Mutations at the interface between an antibody Fv and regulatory protein zeste

The starting design was an antibody Fv set against the regulatory protein zeste of Diabrotica virgifera virgifera. Nothing was measured in a laboratory: every structure was predicted, and every effect was judged by computation.

Target: MSKSVLNGTKIIILKEIRDKKAILFGSFSDKLTKKDKIECWKTVHQKSTSLGLVPPNKDWTYSRDVFWQNLKKTTMKKVDNRRKTGSGGGTDSKFTEMDN

Starting design: VH: EVQLQQSGTVLARPGASVKMSCKASGYDFIEHNMHWVKQRPGQGLEWIGTIDPFKGKTSYNQKFKGKAKLTAVTSASTAYMEVSSLTNEDSAVYYCTRISYSYDSLTTYWGQGTSVTVSS VL: DVLMTQTPLSLPVSLGDQASISCRSSQSLLDVLGDNLLEWYLQKPGQSPKLLIYKASSRASGVPDRFSGSGSGTDFTLKISRVEAEDLGVYYCFQDLWGYTFGGGTKLEIK

Predicted structure:
Amino acid sequence: MSKSVLNGTKIIILKEIRDKKAILFGSFSDKLTKKDKIECWKTVHQKSTSLGLVPPNKDWTYSRDVFWQNLKKTTMKKVDNRRKTGSGGGTDSKFTEMDN
Amino acid sequence: EVQLQQSGTVLARPGASVKMSCKASGYDFIEHNMHWVKQRPGQGLEWIGTIDPFKGKTSYNQKFKGKAKLTAVTSASTAYMEVSSLTNEDSAVYYCTRISYSYDSLTTYWGQGTSVTVSS
Amino acid sequence: DVLMTQTPLSLPVSLGDQASISCRSSQSLLDVLGDNLLEWYLQKPGQSPKLLIYKASSRASGVPDRFSGSGSGTDFTLKISRVEAEDLGVYYCFQDLWGYTFGGGTKLEIK
Repeated sequence: MSKSVLNGTKIIILKEIRDKKAILFGSFSDKLTKKDKIECWKTVHQKSTSLGLVPPNKDWTYSRDVFWQNLKKTTMKKVDNRRKTGSGGGTDSKFTEMDN
Repeated sequence: EVQLQQSGTVLARPGASVKMSCKASGYDFIEHNMHWVKQRPGQGLEWIGTIDPFKGKTSYNQKFKGKAKLTAVTSASTAYMEVSSLTNEDSAVYYCTRISYSYDSLTTYWGQGTSVTVSS
Repeated sequence: DVLMTQTPLSLPVSLGDQASISCRSSQSLLDVLGDNLLEWYLQKPGQSPKLLIYKASSRASGVPDRFSGSGSGTDFTLKISRVEAEDLGVYYCFQDLWGYTFGGGTKLEIK
């Protein structure tokens, strides 16, 4: 998988997680149960496997605990580097879209 | 804390079936897959299959399709494996195991094994 | 179907020796995140397997630093710098990128 294609598929997953953040990261309540969060992560997982980002033999917890953590850590590293340099320029637009 | 307690030794006749259990404690049973592994006497480890206890979805090593059947009862935190049409080749110790990541670390737990002996 | 080949099948040692065990995969175990999805397990006599190494080189919790894993792609090595009596048993490599496959095992035993 080329670096450009890999970054594009990561952006697709970042948008999916952003759209589902209320369920994935919301507090447990009458309206939000553990089963609701599991079903939502399974949806993210299915998309991640279909895009080639997560091996198809892995379960949904791999997407939550390995893939998402790696993606989040990579995103935070890029934000920190921008703060250190004080500017980003043109390459930051692609970088910022992926990091969002 | 985390424990996987397997059912006891089985002596069986050729052609019969055996159903063994793996009771999980110390974690939320629906959050992690359960794997099953075969080990014949004096031989290596062989992966049989995996069950997702949330809705009972299974996947199998092709070698064991039709031979092994994996199920789970979530209210009892118990996974089951049934091995059918027993032959001498099915005499083995069978393990249940939880192999899953917690962030950057792999965590594993193994049952003590269930010994199955098929005698003529 | 991934084949996992371990060598040697039996490795006789004296206590205090260095031991080296090889595992070769028929397919690359390097994933899209840059991790090699290869593990090492030790099974002592009469016991269940115990995780030693994951992602080719990361030691599991509680594993002494005399155990080290290395390699990438298709070729992997487990080294024990000073063999102790508690290290005796059968060592298995395990891949979990392309389904799930154990190696055939390497028995570490007293010479």

HC and LC mark the binder's heavy and light chains, each numbered sequentially; residues without a chain label belong to the target. HC CDR-H1 and CDR-H2 lay along a target helix bearing Lys34, Ile38, Glu39 and Lys42, offering both salt bridges and nonpolar packing. HC CDR-H3 rested on the helical stretch from Tyr62 to Gln69. The LC mainly covered the loop from Leu53 to Lys58, with CDR-L1 also reaching Phe67 and Asn70. Each mutant was made from, and compared with, the best design so far, called the incumbent.

1. HC D28Q and HC E31F replaced two CDR-H1 acids, each of which packed against Lys34 and formed a salt bridge with it. Predicted affinity fell sharply. The mutant could not be placed reliably, probably because neither Gln nor Phe can balance the lysine's charge.

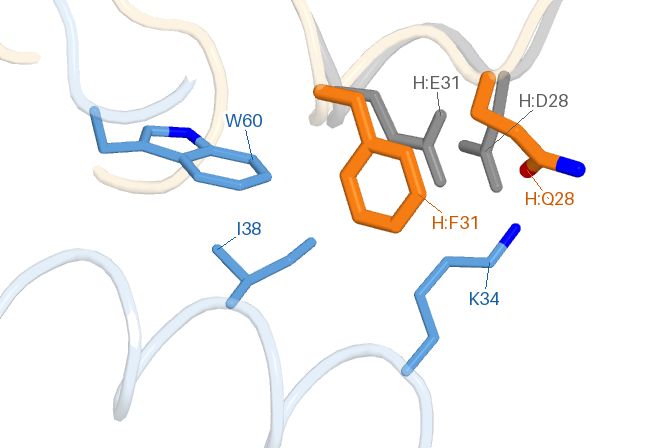
HC D28Q and E31F overlaid on the earlier pose near Lys34, Ile38 and Trp60, with old side chains gray, new ones orange and target residues blue. These views use one predicted model apiece and draw its polar contacts as dashes; the text counts only contacts that most of the models share.

2. HC Y101N changed a CDR-H3 ring lying on Tyr62 and Val66, and LC L97T changed the CDR-L3 residue resting on Pro55. The pair was computed to be strongly unfavorable. No dependable pose emerged; smaller, more polar side chains presumably covered these nonpolar surfaces poorly.

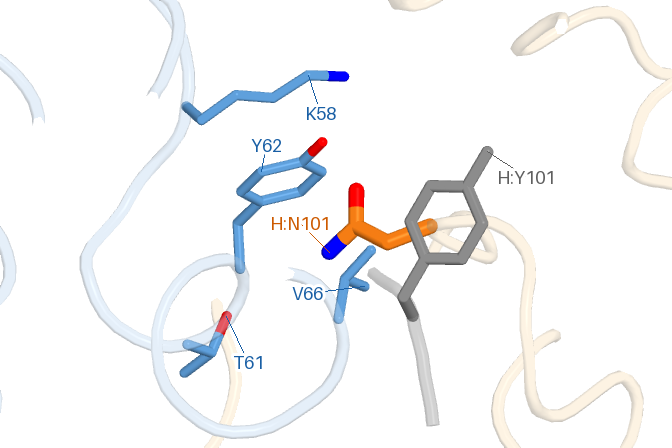
HC Y101N with Lys58, Thr61, Tyr62 and Val66.

3. HC Y101E and LC L97F revisited the same contacts with Tyr62, Val66 and Pro55. This mutant ranked far lower. Its position was uncertain. A carboxylate on a nonpolar patch was a plausible cause, and could have masked any effect of the Phe.

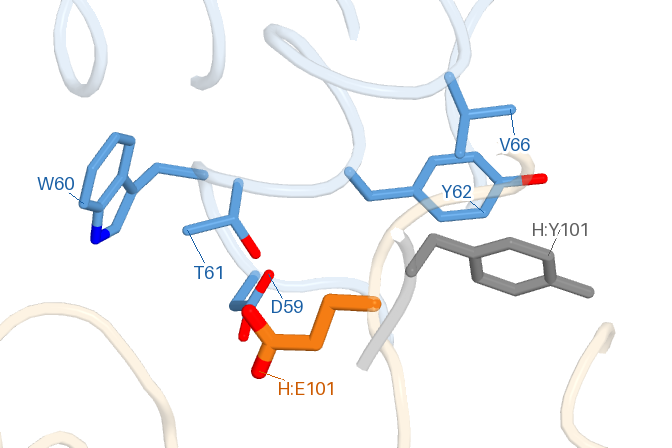
HC Y101E superimposed on the earlier pose beside Asp59, Trp60, Thr61, Tyr62 and Val66.

4. HC D52Y altered the CDR-H2 salt bridge partner of Lys42, while LC L97V shortened the side chain on Pro55. Together they were predicted to weaken binding greatly. The binding mode was unresolved, and either the lost charge or the reduced cover of the proline may have contributed.

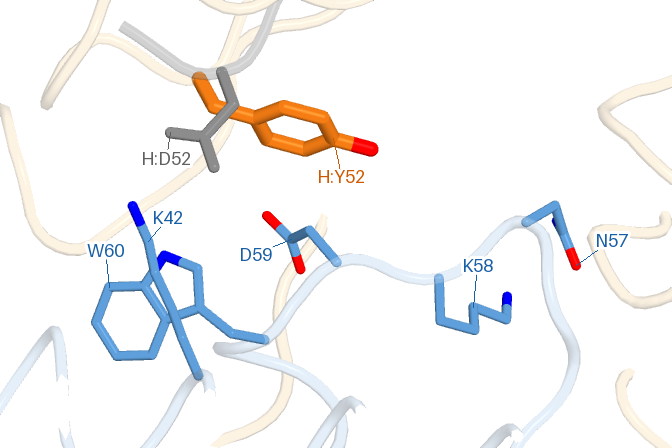
HC D52Y with Lys42, Asn57, Lys58, Asp59 and Trp60.

5. LC L33Y replaced a CDR-L1 leucine packed on Phe67 and Asn70. LC Y100N replaced a CDR-L3 tyrosine that lay against Asn57 and hydrogen-bonded to its backbone. The combination was predicted to be deleterious. No trustworthy pose was obtained, but Asn may have been too short to replace the tyrosine's contacts, or Tyr too bulky for the leucine's site.

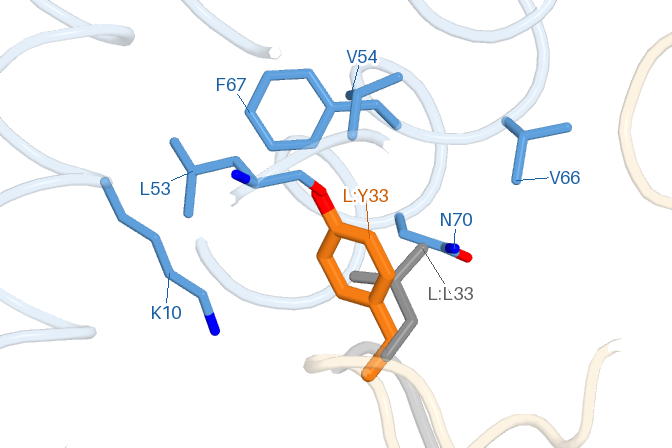
LC L33Y among Lys10, Leu53, Val54, Val66, Phe67 and Asn70.

6. HC D52E lengthened the acid paired with Lys42, and LC V32S changed a CDR-L1 valine touching Leu53. Predicted affinity fell, and the placement became doubtful. Since the charge was preserved, salt bridge geometry or the loss of a nonpolar contact may have been responsible.

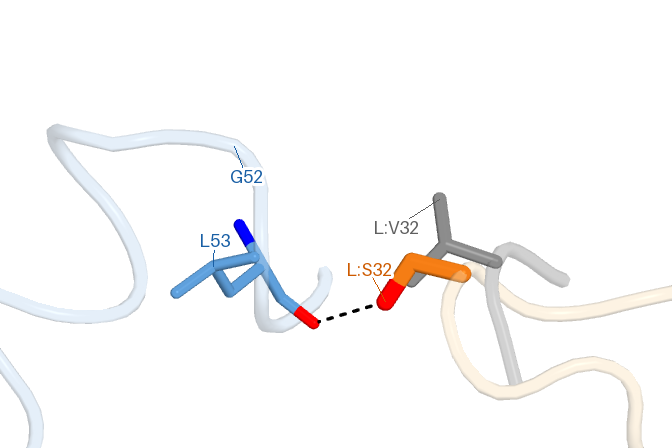
LC V32S beside Gly52 and Leu53.

7. HC I30W enlarged the CDR-H1 residue packed on Ile38, and LC L37D charged a CDR-L1 position that only grazed Lys58 and Tyr62. The mutant ranked much lower. Without a reliable structure, crowding by the indole and the cost of partly burying an acid both remained possible explanations.

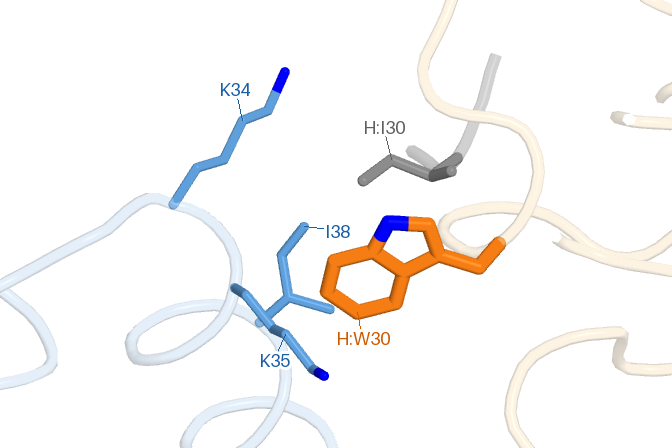
HC I30W with Lys34, Lys35 and Ile38.

8. HC K55Y replaced the CDR-H2 lysine salt-bridged to Glu39, and LC W98Q replaced a CDR-L3 tryptophan with no persistent target contact. These mutations were predicted to strengthen binding, and the mutant became the incumbent. HC Tyr55 hydrogen-bonded to Glu39, while LC Gln98 just brushed Asn57. A neutral donor may have suited this lysine-rich helix better than another positive charge, though the two mutations were not separated.

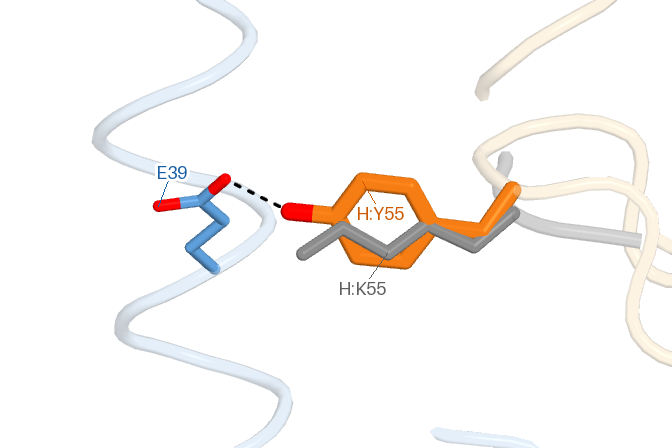
HC K55Y and Glu39.

9. HC Y55K reverted the tyrosine bonded to Glu39, and LC L37Q changed the leucine now in light contact with Pro55, Lys58 and Tyr62. The result was computed to be unfavorable. The Glu39 salt bridge returned, LC Gln37 hydrogen-bonded to Lys58 and Tyr62, and LC Leu97 gained a backbone hydrogen bond to Asn57. However, Lys58 lost its hydrogen bonds with HC Tyr101 and the LC Asp96 backbone. The decline was consistent with a preference for HC Tyr55, without establishing one.

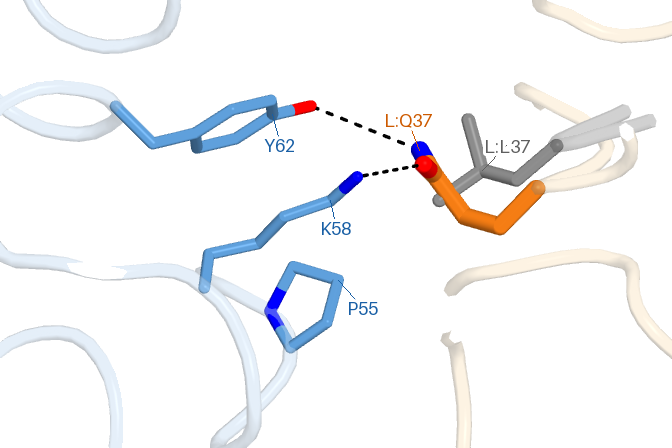
LC L37Q with Pro55, Lys58 and Tyr62.

10. HC F54N replaced a CDR-H2 ring nestled among Lys35, Ile38, Glu39 and Lys42. HC Y101V replaced the tyrosine that hydrogen-bonded to Lys58 and packed on it, Tyr62 and Val66. Predicted affinity dropped steeply. No convincing pose remained, probably because two broad aromatic contacts were removed at once.

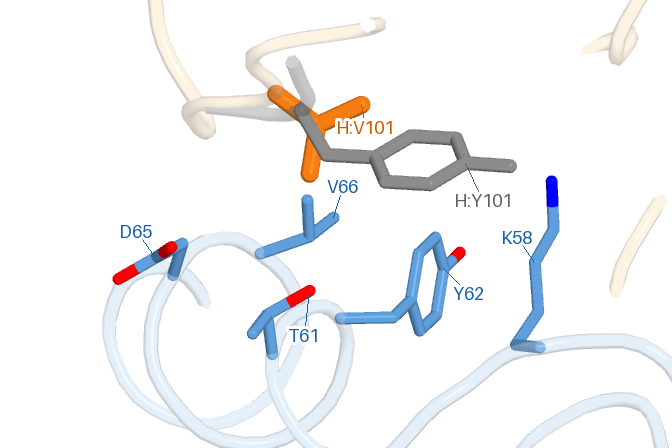
HC Y101V with Lys58, Thr61, Tyr62, Asp65 and Val66.

11. HC D28Y changed an acid paired with Lys34. LC D96Q changed the CDR-L3 acid paired with Lys58, whose backbone also hydrogen-bonded to Asn57 and Lys58. This was predicted to be highly deleterious. The Fv had no well-defined placement, suggesting that at least one of these salt bridges helped anchor it.

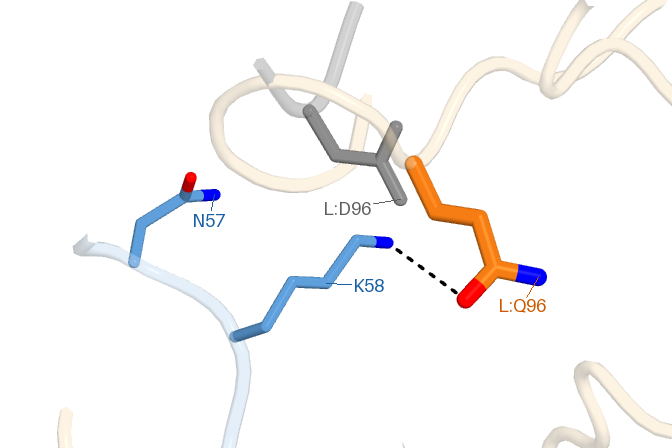
LC D96Q beside Asn57 and Lys58.

12. HC F54Y added a hydroxyl to the ring among Lys35, Ile38, Glu39 and Lys42, and HC Y101N shortened the residue on Lys58, Tyr62 and Val66. The mutant ranked far below the incumbent. Its pose was unreliable. Every mutant lacking HC Tyr101 had fared similarly, which implicated that loss and left the added hydroxyl's effect unknown.

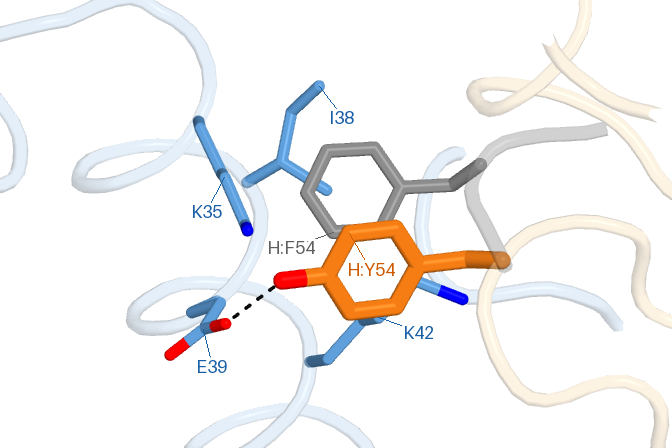
HC F54Y among Lys35, Ile38, Glu39 and Lys42.

13. HC H32Y changed a CDR-H1 histidine with no lasting target contact, and LC L37H changed the leucine skimming Pro55, Lys58 and Tyr62. Predicted affinity rose, making this the incumbent. HC Tyr32 packed on Thr61, LC His37 packed on Lys58 and Tyr62 and hydrogen-bonded to Lys58, and LC Leu33 reached Leu6. LC Val32 left Leu53, and Lys58 lost the same two hydrogen bonds as in mutant 9, so their loss alone did not explain that decline. The added ring packing, which neither Asp nor Gln could offer at LC 37, may have compensated here.

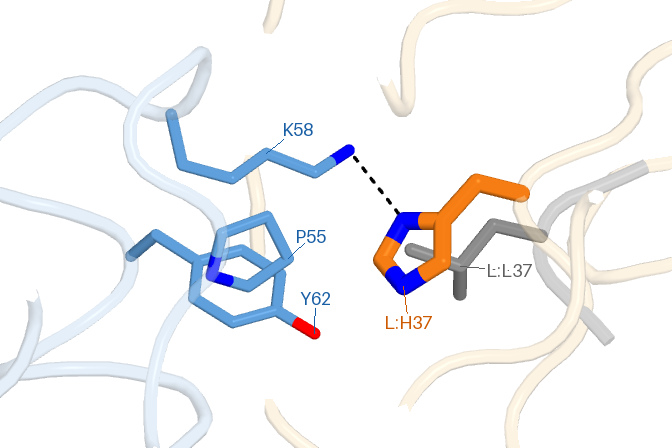
LC L37H with Pro55, Lys58 and Tyr62.

14. HC S100K changed a CDR-H3 serine that made no regular target contact, and LC L97Y changed the leucine on Pro55. The pair was predicted to be beneficial and was carried forward. LC Tyr97 kept the Pro55 contact, HC Lys100 found no steady partner, and HC Tyr103 lost packing on Asn70. The contacts did not explain the gain. Aromatic rings often pack well on proline, although the similar Phe had not rescued mutant 3 from its accompanying HC Y101E.

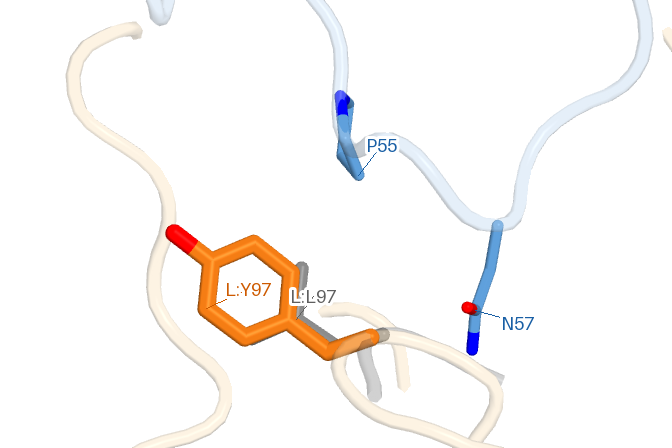
LC L97Y beside Pro55 and Asn57.

15. HC I99L changed a CDR-H3 residue with no stable target contact, and LC Y97D replaced the ring on Pro55. They were predicted to weaken binding severely. The complex could not be modelled with confidence. Asp seemed a poor partner for proline, though HC Leu99 might also have disturbed its own loop.

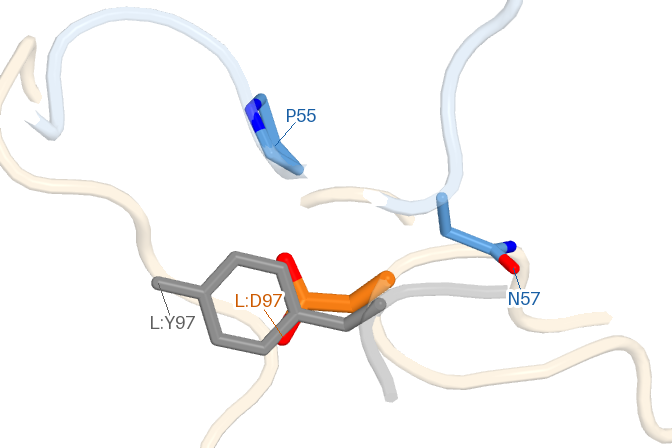
LC Y97D beside Pro55 and Asn57.

16. HC Y32Q replaced the ring on Thr61, and HC D52Y replaced the acid paired with Lys42. The mutant was computed to be very unfavorable. HC Gln32 only grazed Asp59 and Thr61, and HC Tyr52 packed on Asp59, leaving the salt bridge broken. Also lost were the HC Glu31 backbone hydrogen bond to Trp60, HC Phe54 packing on Lys42 and LC His37 packing on Lys58. HC Tyr103 gained contact with Val66 and the LC Asp96 backbone bonded to Lys58 again, but these apparently did not offset the losses.

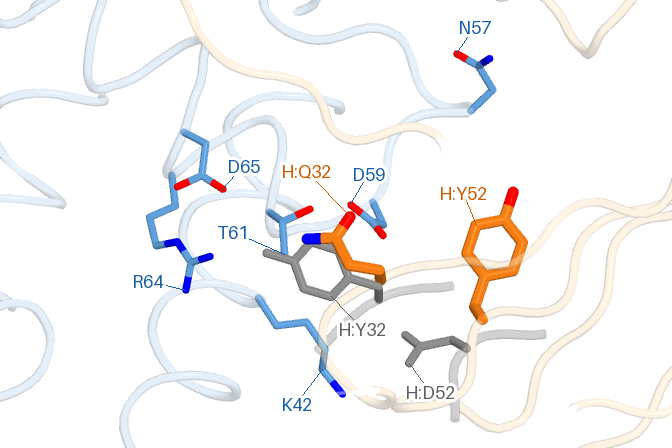
HC Y32Q and D52Y with Lys42, Asn57, Asp59, Thr61, Arg64 and Asp65.

Mutant 14 was the best overall, ranking far above the starting design with a confidently predicted interface. It carried HC H32Y, K55Y and S100K, and LC L37H, L97Y and W98Q.

Final design: VH: EVQLQQSGTVLARPGASVKMSCKASGYDFIEYNMHWVKQRPGQGLEWIGTIDPFYGKTSYNQKFKGKAKLTAVTSASTAYMEVSSLTNEDSAVYYCTRIKYSYDSLTTYWGQGTSVTVSS VL: DVLMTQTPLSLPVSLGDQASISCRSSQSLLDVLGDNHLEWYLQKPGQSPKLLIYKASSRASGVPDRFSGSGSGTDFTLKISRVEAEDLGVYYCFQDYQGYTFGGGTKLEIK

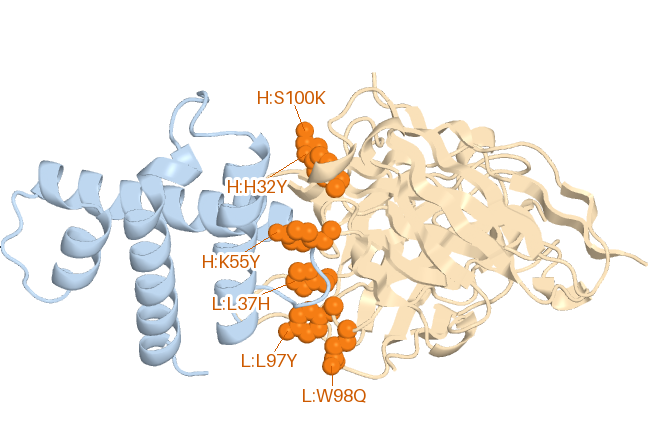
The final complex, with the target pale blue, the binder pale orange and side chains that differ from the start as orange spheres.

Because mutations always came in pairs, preferences at single positions remained inferences. The predictions favored acids facing the target's lysines: HC Asp28 and Glu31 at Lys34, HC Asp52 at Lys42, and LC Asp96 at Lys58. In the final design HC Glu31 also paired with Arg64. They favored nonpolar packing by HC Ile30 and Phe54 around Ile38 and by LC Leu33 on Leu6 and Phe67. Rings were preferred across the central loop and adjoining helix: HC Tyr101 and LC His37 at Lys58 and Tyr62, HC Tyr32 at Thr61, LC Tyr97 at Pro55, and LC Tyr100 at Asn57. At Glu39, a tyrosine hydrogen bond appeared sufficient. The predictions disfavored mutants that neutralized the acids, lengthened HC Asp52, enlarged HC Ile30, or put small or acidic side chains at HC 101 or LC 97.